Q: How does the starting nanobody sit on its target, a 4Fe-4S ferredoxin-type domain-containing protein?

Target: MRVDGTFIGVQVDDAAAQDGAIAAKLTEVCPVDIFADAGGTVQVVEGNVDECVLCRLCMDATPAGTVTILKLYDDEATLA

Starting nanobody: QVQLVESGGGLVQAGGSLRLSCAASGFTFIPYLMAWYRQAPGKEREWVAAILVSRDRRRYADSVKGRFTISRDNAKNTVYLQMNSLKPEDTAVYYCNVNAGYDHLHPEYYWGQGTQVTVSA

Here is the predicted structure of the unmutated complex.
Amino acid sequence: MRVDGTFIGVQVDDAAAQDGAIAAKLTEVCPVDIFADAGGTVQVVEGNVDECVLCRLCMDATPAGTVTILKLYDDEATLA
Amino acid sequence: QVQLVESGGGLVQAGGSLRLSCAASGFTFIPYLMAWYRQAPGKEREWVAAILVSRDRRRYADSVKGRFTISRDNAKNTVYLQMNSLKPEDTAVYYCNVNAGYDHLHPEYYWGQGTQVTVSA
Repeated sequence: MRVDGTFIGVQVDDAAAQDGAIAAKLTEVCPVDIFADAGGTVQVVEGNVDECVLCRLCMDATPAGTVTILKLYDDEATLA
Repeated sequence: QVQLVESGGGLVQAGGSLRLSCAASGFTFIPYLMAWYRQAPGKEREWVAAILVSRDRRRYADSVKGRFTISRDNAKNTVYLQMNSLKPEDTAVYYCNVNAGYDHLHPEYYWGQGTQVTVSA
């Protein structure tokens, strides 16, 4: 799944988005509430996407490849 | 030049408490996110707690929720980790991590050298 704001794109692996443990973890870690748990699935809250502060917490707290953050202002470069 | 200095680590018995400090200096731009990570021997580094400065918004890993409290002082350049009800599983090197930059879309990431916490049974 992918949800874009003006500056930030948020991509979650489709299989991981259906994992209730991933949904809970992402909701737990994001300090600006980009993620919510929708009945055991990942919801990306579109209105909060541009609040991203590039802290890497969502990427650090989940398996590699689960979450990709894209800098839309930088030719869609991924946050390393 | 930027420096992060952790302190407050040590040896403590299970059930005890420690307070870690991370003193930050030399920043051109005000830090906007401060976090603690830890790494136990033979394990990957894991996130423990974070505070978003502008919103005073605090987040904790499930393994420490209810036992650890992240805070910072009004000077905004020192972050603390109050660790209560310590368990042997909390034994690790604790690292301070700071995000700062011209704006939050162009962060610079800074890491301290770590402070050892050892919790004996």

A: All structures and outcomes here are model predictions, untested by experiment, and numbering is sequential along each chain. CDR1 rests on the target's Val53 and Cys55. CDR2 covers the target loop around Pro31, with binder Arg57 and Arg59 forming salt bridges to target Asp33. CDR3 reaches the target's Phe7, Ile8, Leu54 and Tyr73. In the framework, Trp47 lies against target Val29 and Leu57, and Tyr37 hydrogen-bonds to target Asp60.

Q: What does A50I+L52P do in CDR2?

A: Predicted affinity falls sharply, with no reliable pose. Ala50 grazed target Leu57, and Leu52 covered target Pro31 and Val53. Isoleucine may crowd the interface, or proline may distort the loop.

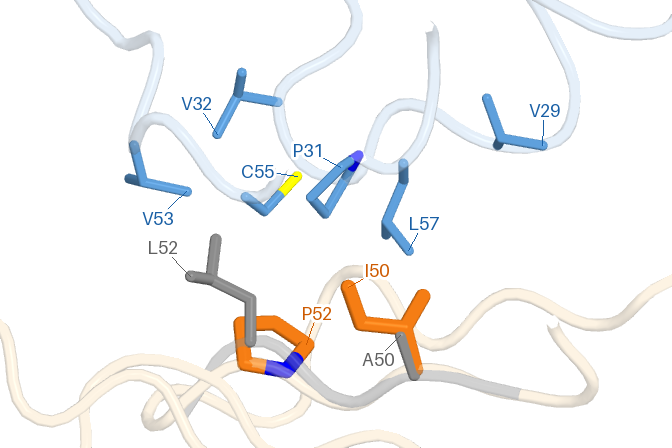
A50I+L52P overlaid on the earlier pose near target Pro31, Val53 and Leu57, with old side chains gray, new ones orange and target residues blue. These views use one predicted model apiece and draw its polar contacts as dashes; the description keeps to bonds found in a majority of the models.

Q: And R59T, also in CDR2?

A: It is expected to help, and becomes the running best. Arg59 had a salt bridge to target Asp33 and a hydrogen bond to the Cys30 backbone; threonine only brushes target Glu28, Val29 and Pro31. Binder Arg55 now reaches target Val32, so a shorter side chain may let the loop settle.

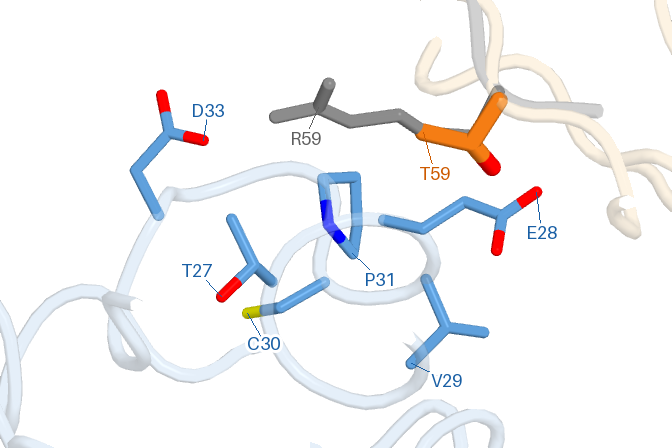
R59T beside target Glu28, Val29, Pro31 and Asp33.

Q: What about H104R in CDR3?

A: Predicted affinity is about level, so the running best stays. Arginine keeps histidine's contacts with target Cys52 and Val53 and adds a hydrogen bond to the Asp50 backbone. Binder Leu105 leaves target Ile8, perhaps offsetting that.

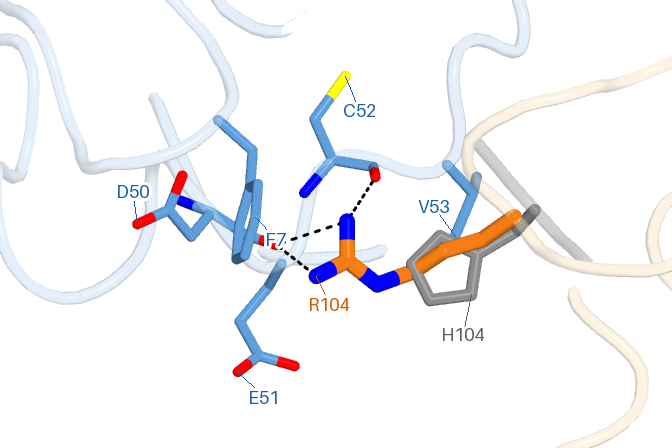
H104R with target Asp50, Cys52 and Val53.

Q: How does Y32H+T59P fare, spanning CDR1 and CDR2?

A: It is a predicted loss. The pose changes, Pro59 meets target Pro31, and His32 lacks tyrosine's contact with target Val53. The smaller, more polar ring may cover valine poorly, though neither mutation is isolated.

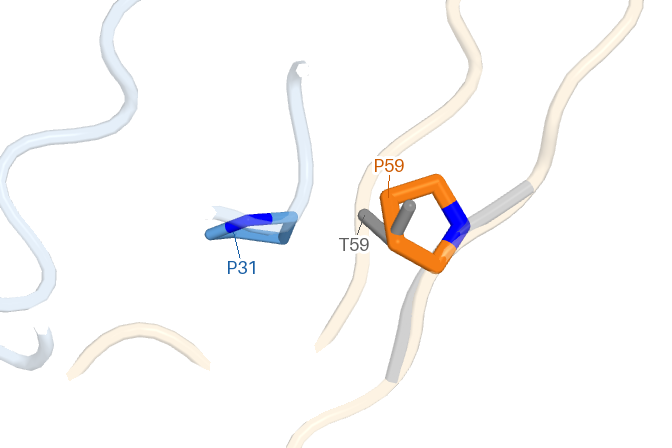
T59P near target Pro31, with the old binder overlaid on the new pose.

Q: And R55W+N99L, in CDR2 and CDR3?

A: This is computed to be strongly unfavorable, and no dependable pose emerges. Arg55 touched target Val32 and paired with Glu51, a salt bridge tryptophan cannot make. Asn99 only skimmed target Leu54 and Cys55.

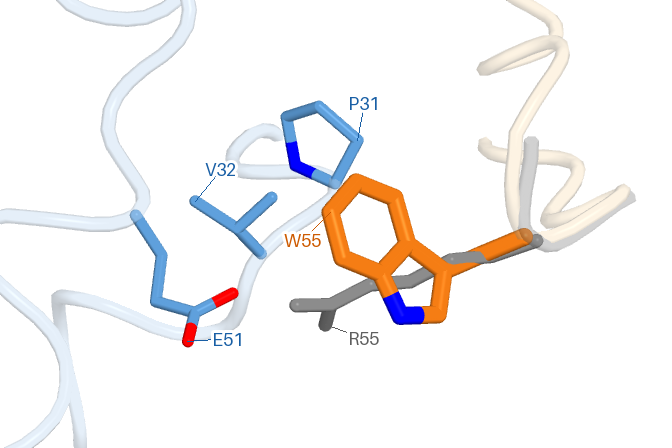
R55W overlaid on the earlier pose near target Val32 and Glu51.

Q: What happens with T59R+L105F?

A: Predicted affinity falls. Phe105 keeps leucine's contacts with target Phe7, Ile8 and Tyr73. Arg59 regains target Asp33, but binder Arg55 and Arg57 slip off target Val32 and Pro31, respectively. Undoing R59T probably contributes.

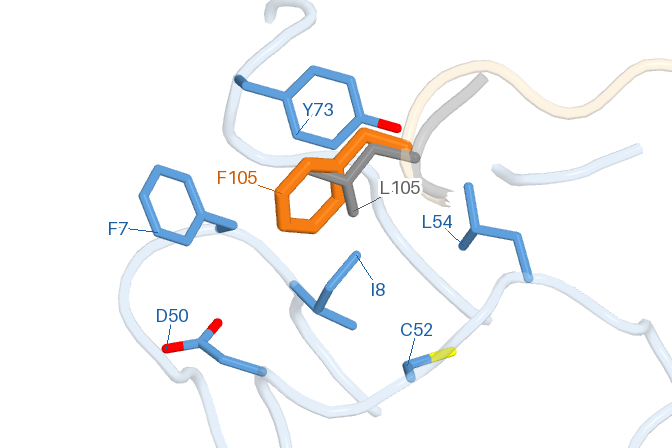
L105F among target Phe7, Ile8 and Tyr73.

Q: What about P107K in CDR3?

A: It is predicted to impair binding severely. Proline sat against target Leu54; lysine meets target Thr6 and Phe7 in a different pose. A flexible, charged residue probably suits that hydrophobic spot poorly.

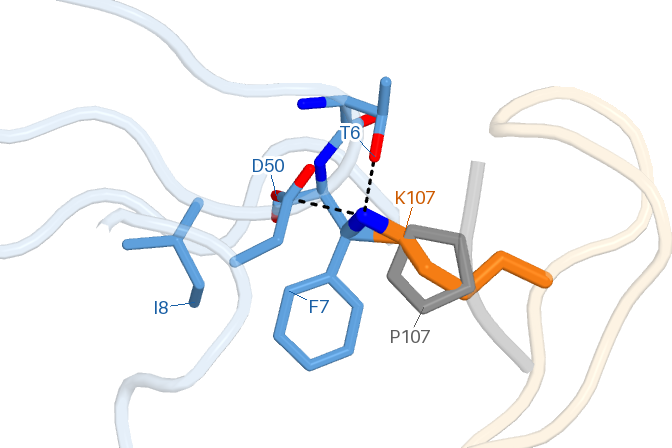
P107K near target Thr6 and Phe7, with the old binder overlaid on the new pose.

Q: And T59R+N99L?

A: This mutant is expected to hurt. Leu99 leans more firmly on target Cys55 and Arg59 recovers target Asp33, but binder Ala50 and Arg55 lose target Leu57 and Val32. Since Leu99 allows a pose here, R55W looks the likelier cause of the earlier lost pose.

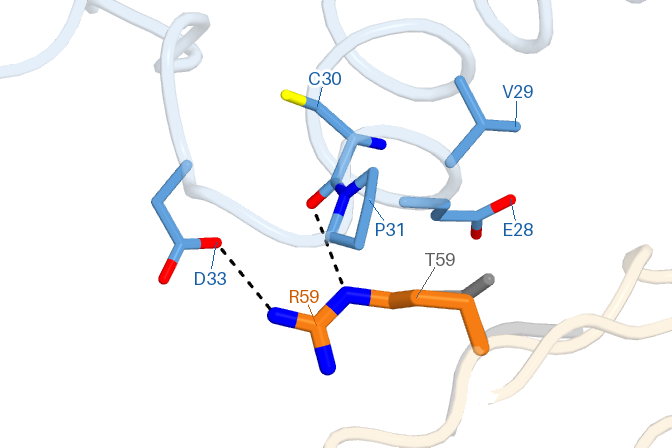
T59R beside target Val29, Cys30 and Asp33.

Q: How about L105F+P107A?

A: The pair is computed to be unfavorable. Phe105 loses leucine's contact with target Ile8 and its backbone hydrogen bond to Tyr73. Ala107 gives up target Leu54 and just grazes Val53. New contacts elsewhere apparently cannot offset the looser CDR3.

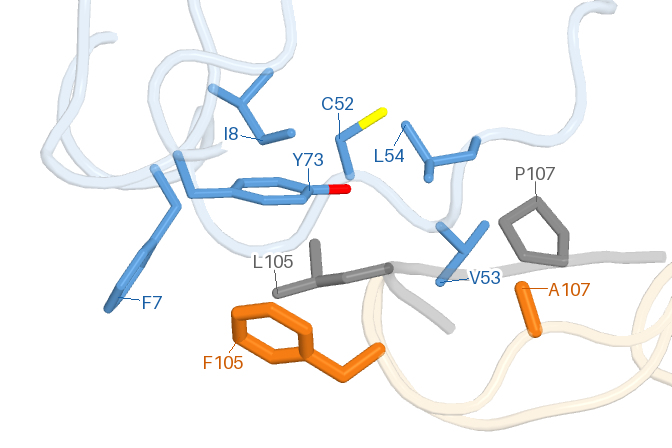
L105F+P107A with target Phe7, Ile8, Leu54 and Tyr73.

Q: What does L33V+T59P do, in CDR1 and CDR2?

A: Predicted affinity rises, making this the running best. Leu33 touched only target Cys55, whereas Val33 also reaches target Pro31 and Leu57. Pro59 settles against target Glu28 and Val29, and binder Ser54 gains a hydrogen bond to the target's Pro31 backbone. Compact side chains may allow closer seating, though neither earns the credit alone.

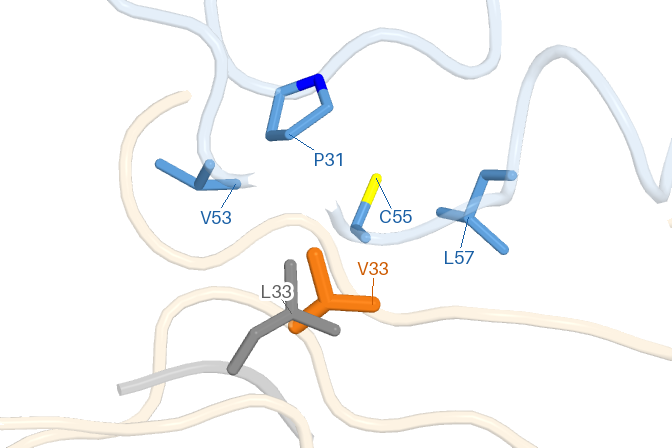
L33V with target Pro31, Cys55 and Leu57.

Q: And P59R+P107I?

A: A large predicted loss follows. Ile107 still touches target Leu54, and Arg59 hydrogen-bonds to the target's Glu28 backbone. However, binder Tyr32 loses target Val53, and Val33 loses target Pro31 and Leu57, suggesting that the added bulk unseats CDR1.

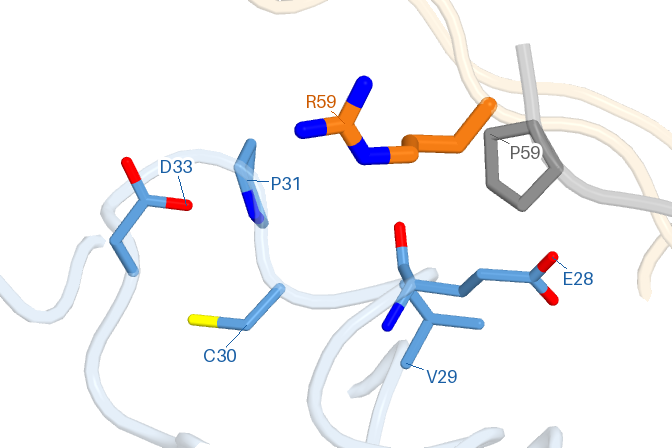
P59R beside target Glu28, Val29 and Pro31.

Q: What about P59L alone?

A: Predicted affinity falls steeply. Leucine touches target Pro31 instead of Glu28 and Val29, and binder Val33 again loses target Pro31 and Leu57. Position 59 seems to need compactness more than hydrophobicity.

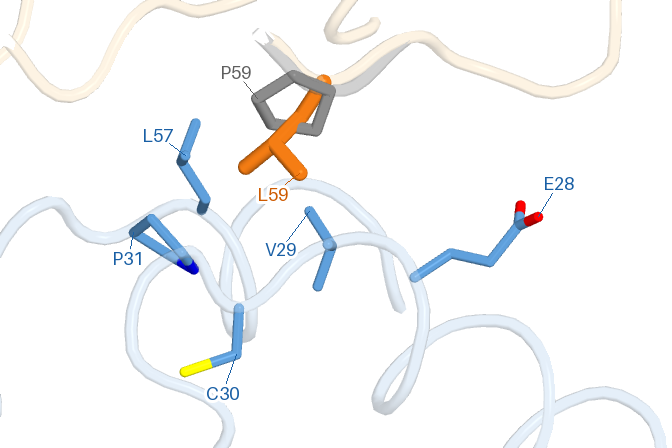
P59L near target Glu28, Val29 and Pro31, with the old binder overlaid on the new pose.

Q: And S54H+P59I?

A: It is expected to hurt badly. His54 loses serine's hydrogen bond to the target's Pro31 backbone. Ile59 trades target Glu28 for Pro31, and binder Val33 sheds the same contacts as before. Either larger residue could be responsible.

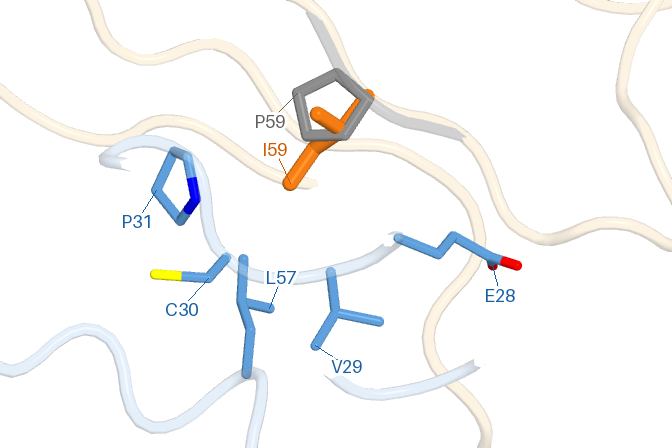
P59I near target Val29 and Pro31, with the old binder overlaid on the new pose.

Q: What does Y109F do in CDR3?

A: It is computed to be highly unfavorable. Tyrosine hydrogen-bonded to the target's Leu54 backbone and lay against Leu54 and Arg56. Phenylalanine holds no stable contact and the pose changes, suggesting that the hydroxyl anchors the ring.

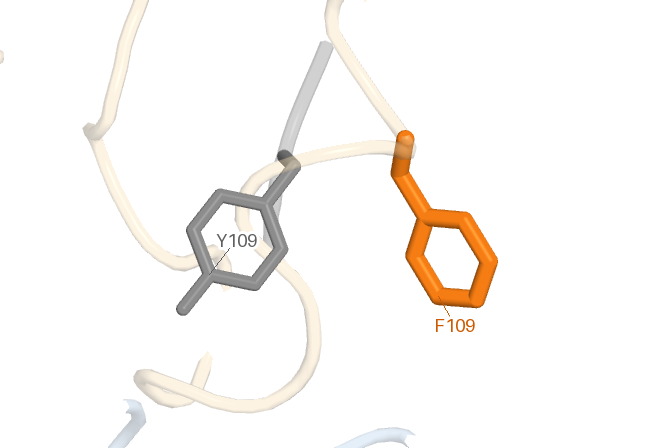
Y109F, with the old binder overlaid on the new pose and no target residue close enough to draw.

Q: How does R55N+R57H fare?

A: Predicted affinity falls drastically, leaving no trustworthy pose. Both arginines paired with target Asp33, and Arg57 also hydrogen-bonded to the target backbone at Thr27, Glu28 and Cys30. The shorter, largely neutral replacements probably cannot sustain that network.

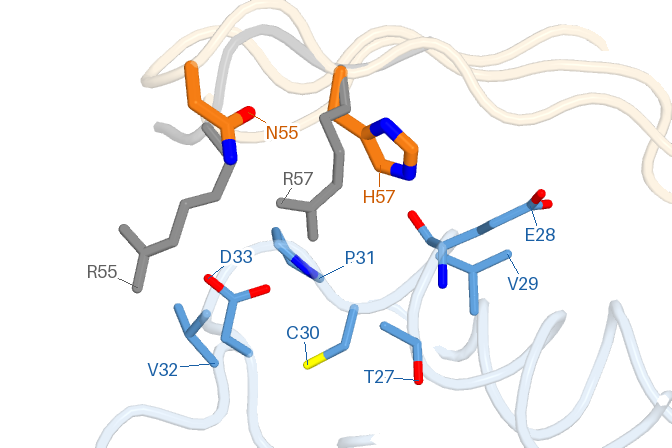
R55N+R57H overlaid on the earlier pose near target Thr27, Glu28, Cys30 and Asp33.

Q: And F29S+R58E, in CDR1 and CDR2?

A: This is predicted to improve binding, and becomes the running best. Neither position makes lasting target contact before or after. Binder Arg55 gains a hydrogen bond to the target's Pro31 backbone, but the contacts leave the cause unclear.

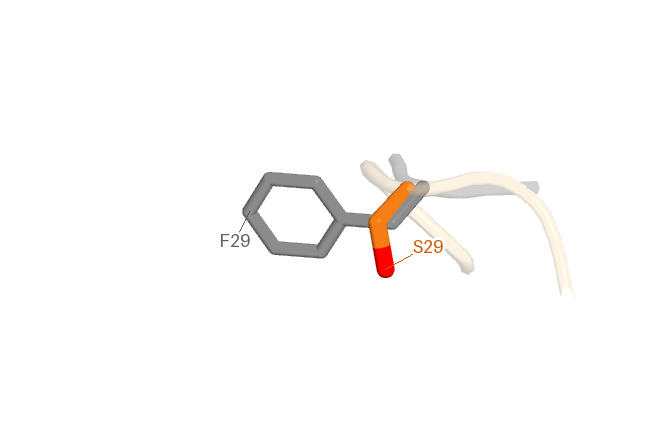
F29S, with no target residue close enough to draw.

Q: What about P107I alone?

A: It brings a predicted loss. Isoleucine touches target Val53 instead of Leu54. Binder Leu105 loses target Ile8 and its hydrogen bond to Tyr73, and binder His106 leaves Tyr73 too. Proline probably holds this loop in shape.

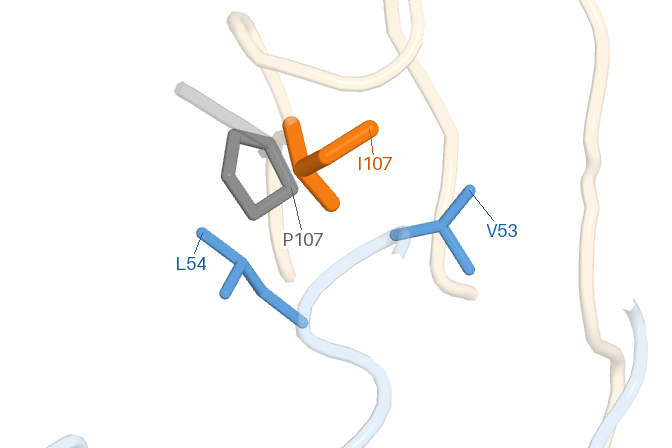
P107I with target Val53 and Leu54.

Q: And L52N+R57I?

A: It is expected to hurt greatly, with no credible pose. Asparagine replaces a hydrophobic cover over target Val29 and Pro31, while isoleucine cannot supply arginine's hydrogen bonds or salt bridge to target Asp33. Either loss might suffice.

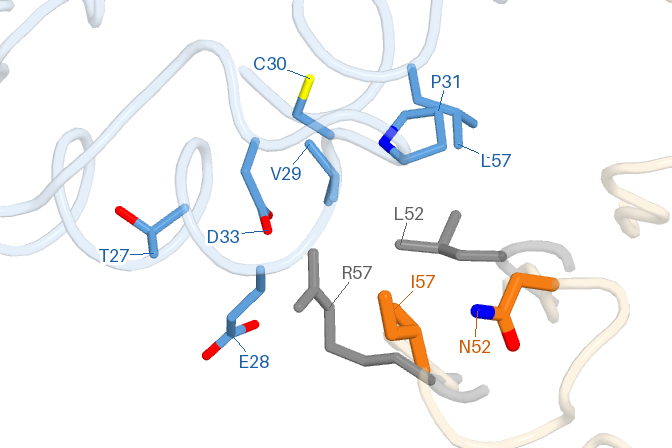
L52N+R57I overlaid on the earlier pose near target Val29, Pro31 and Asp33.

Q: Which design is best overall?

A: The mutant carrying F29S+L33V+R58E+R59P relative to the start, with a confidently modelled interface and much higher predicted affinity.

Final nanobody: QVQLVESGGGLVQAGGSLRLSCAASGFTSIPYVMAWYRQAPGKEREWVAAILVSRDREPYADSVKGRFTISRDNAKNTVYLQMNSLKPEDTAVYYCNVNAGYDHLHPEYYWGQGTQVTVSA

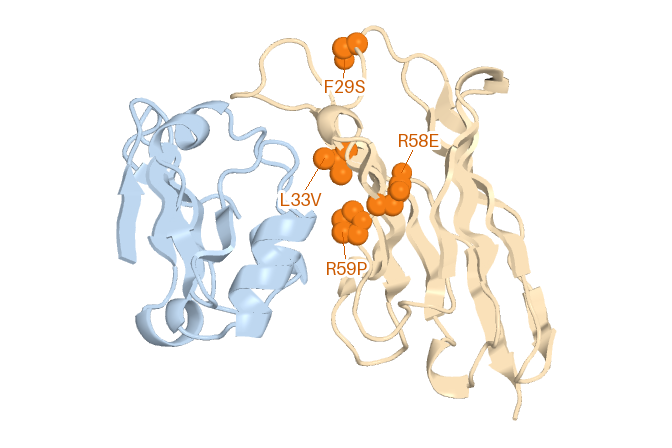
The final complex, with the target pale blue, the binder pale orange and side chains differing from the start as orange spheres.

Q: What does this target want from a binder?

A: The predictions favor compact residues at binder positions 33 and 59, valine and proline here, with Tyr32, Trp47 and Leu52 covering the hydrophobic surface formed by target Val29, Pro31, Val53 and Leu57. They favor arginines at binder 55 and 57 facing target Asp33, and a small hydrogen-bond donor at 54, though these were only changed in pairs. In CDR3, they favor Leu105 against target Phe7, Ile8 and Tyr73, with Pro107 and a hydroxyl-bearing Tyr109 at target Leu54. They disfavor bulk at binder 59, even when it adds a salt bridge, replacing Pro107, removing Tyr109's hydroxyl and stripping the charge that faces target Asp33.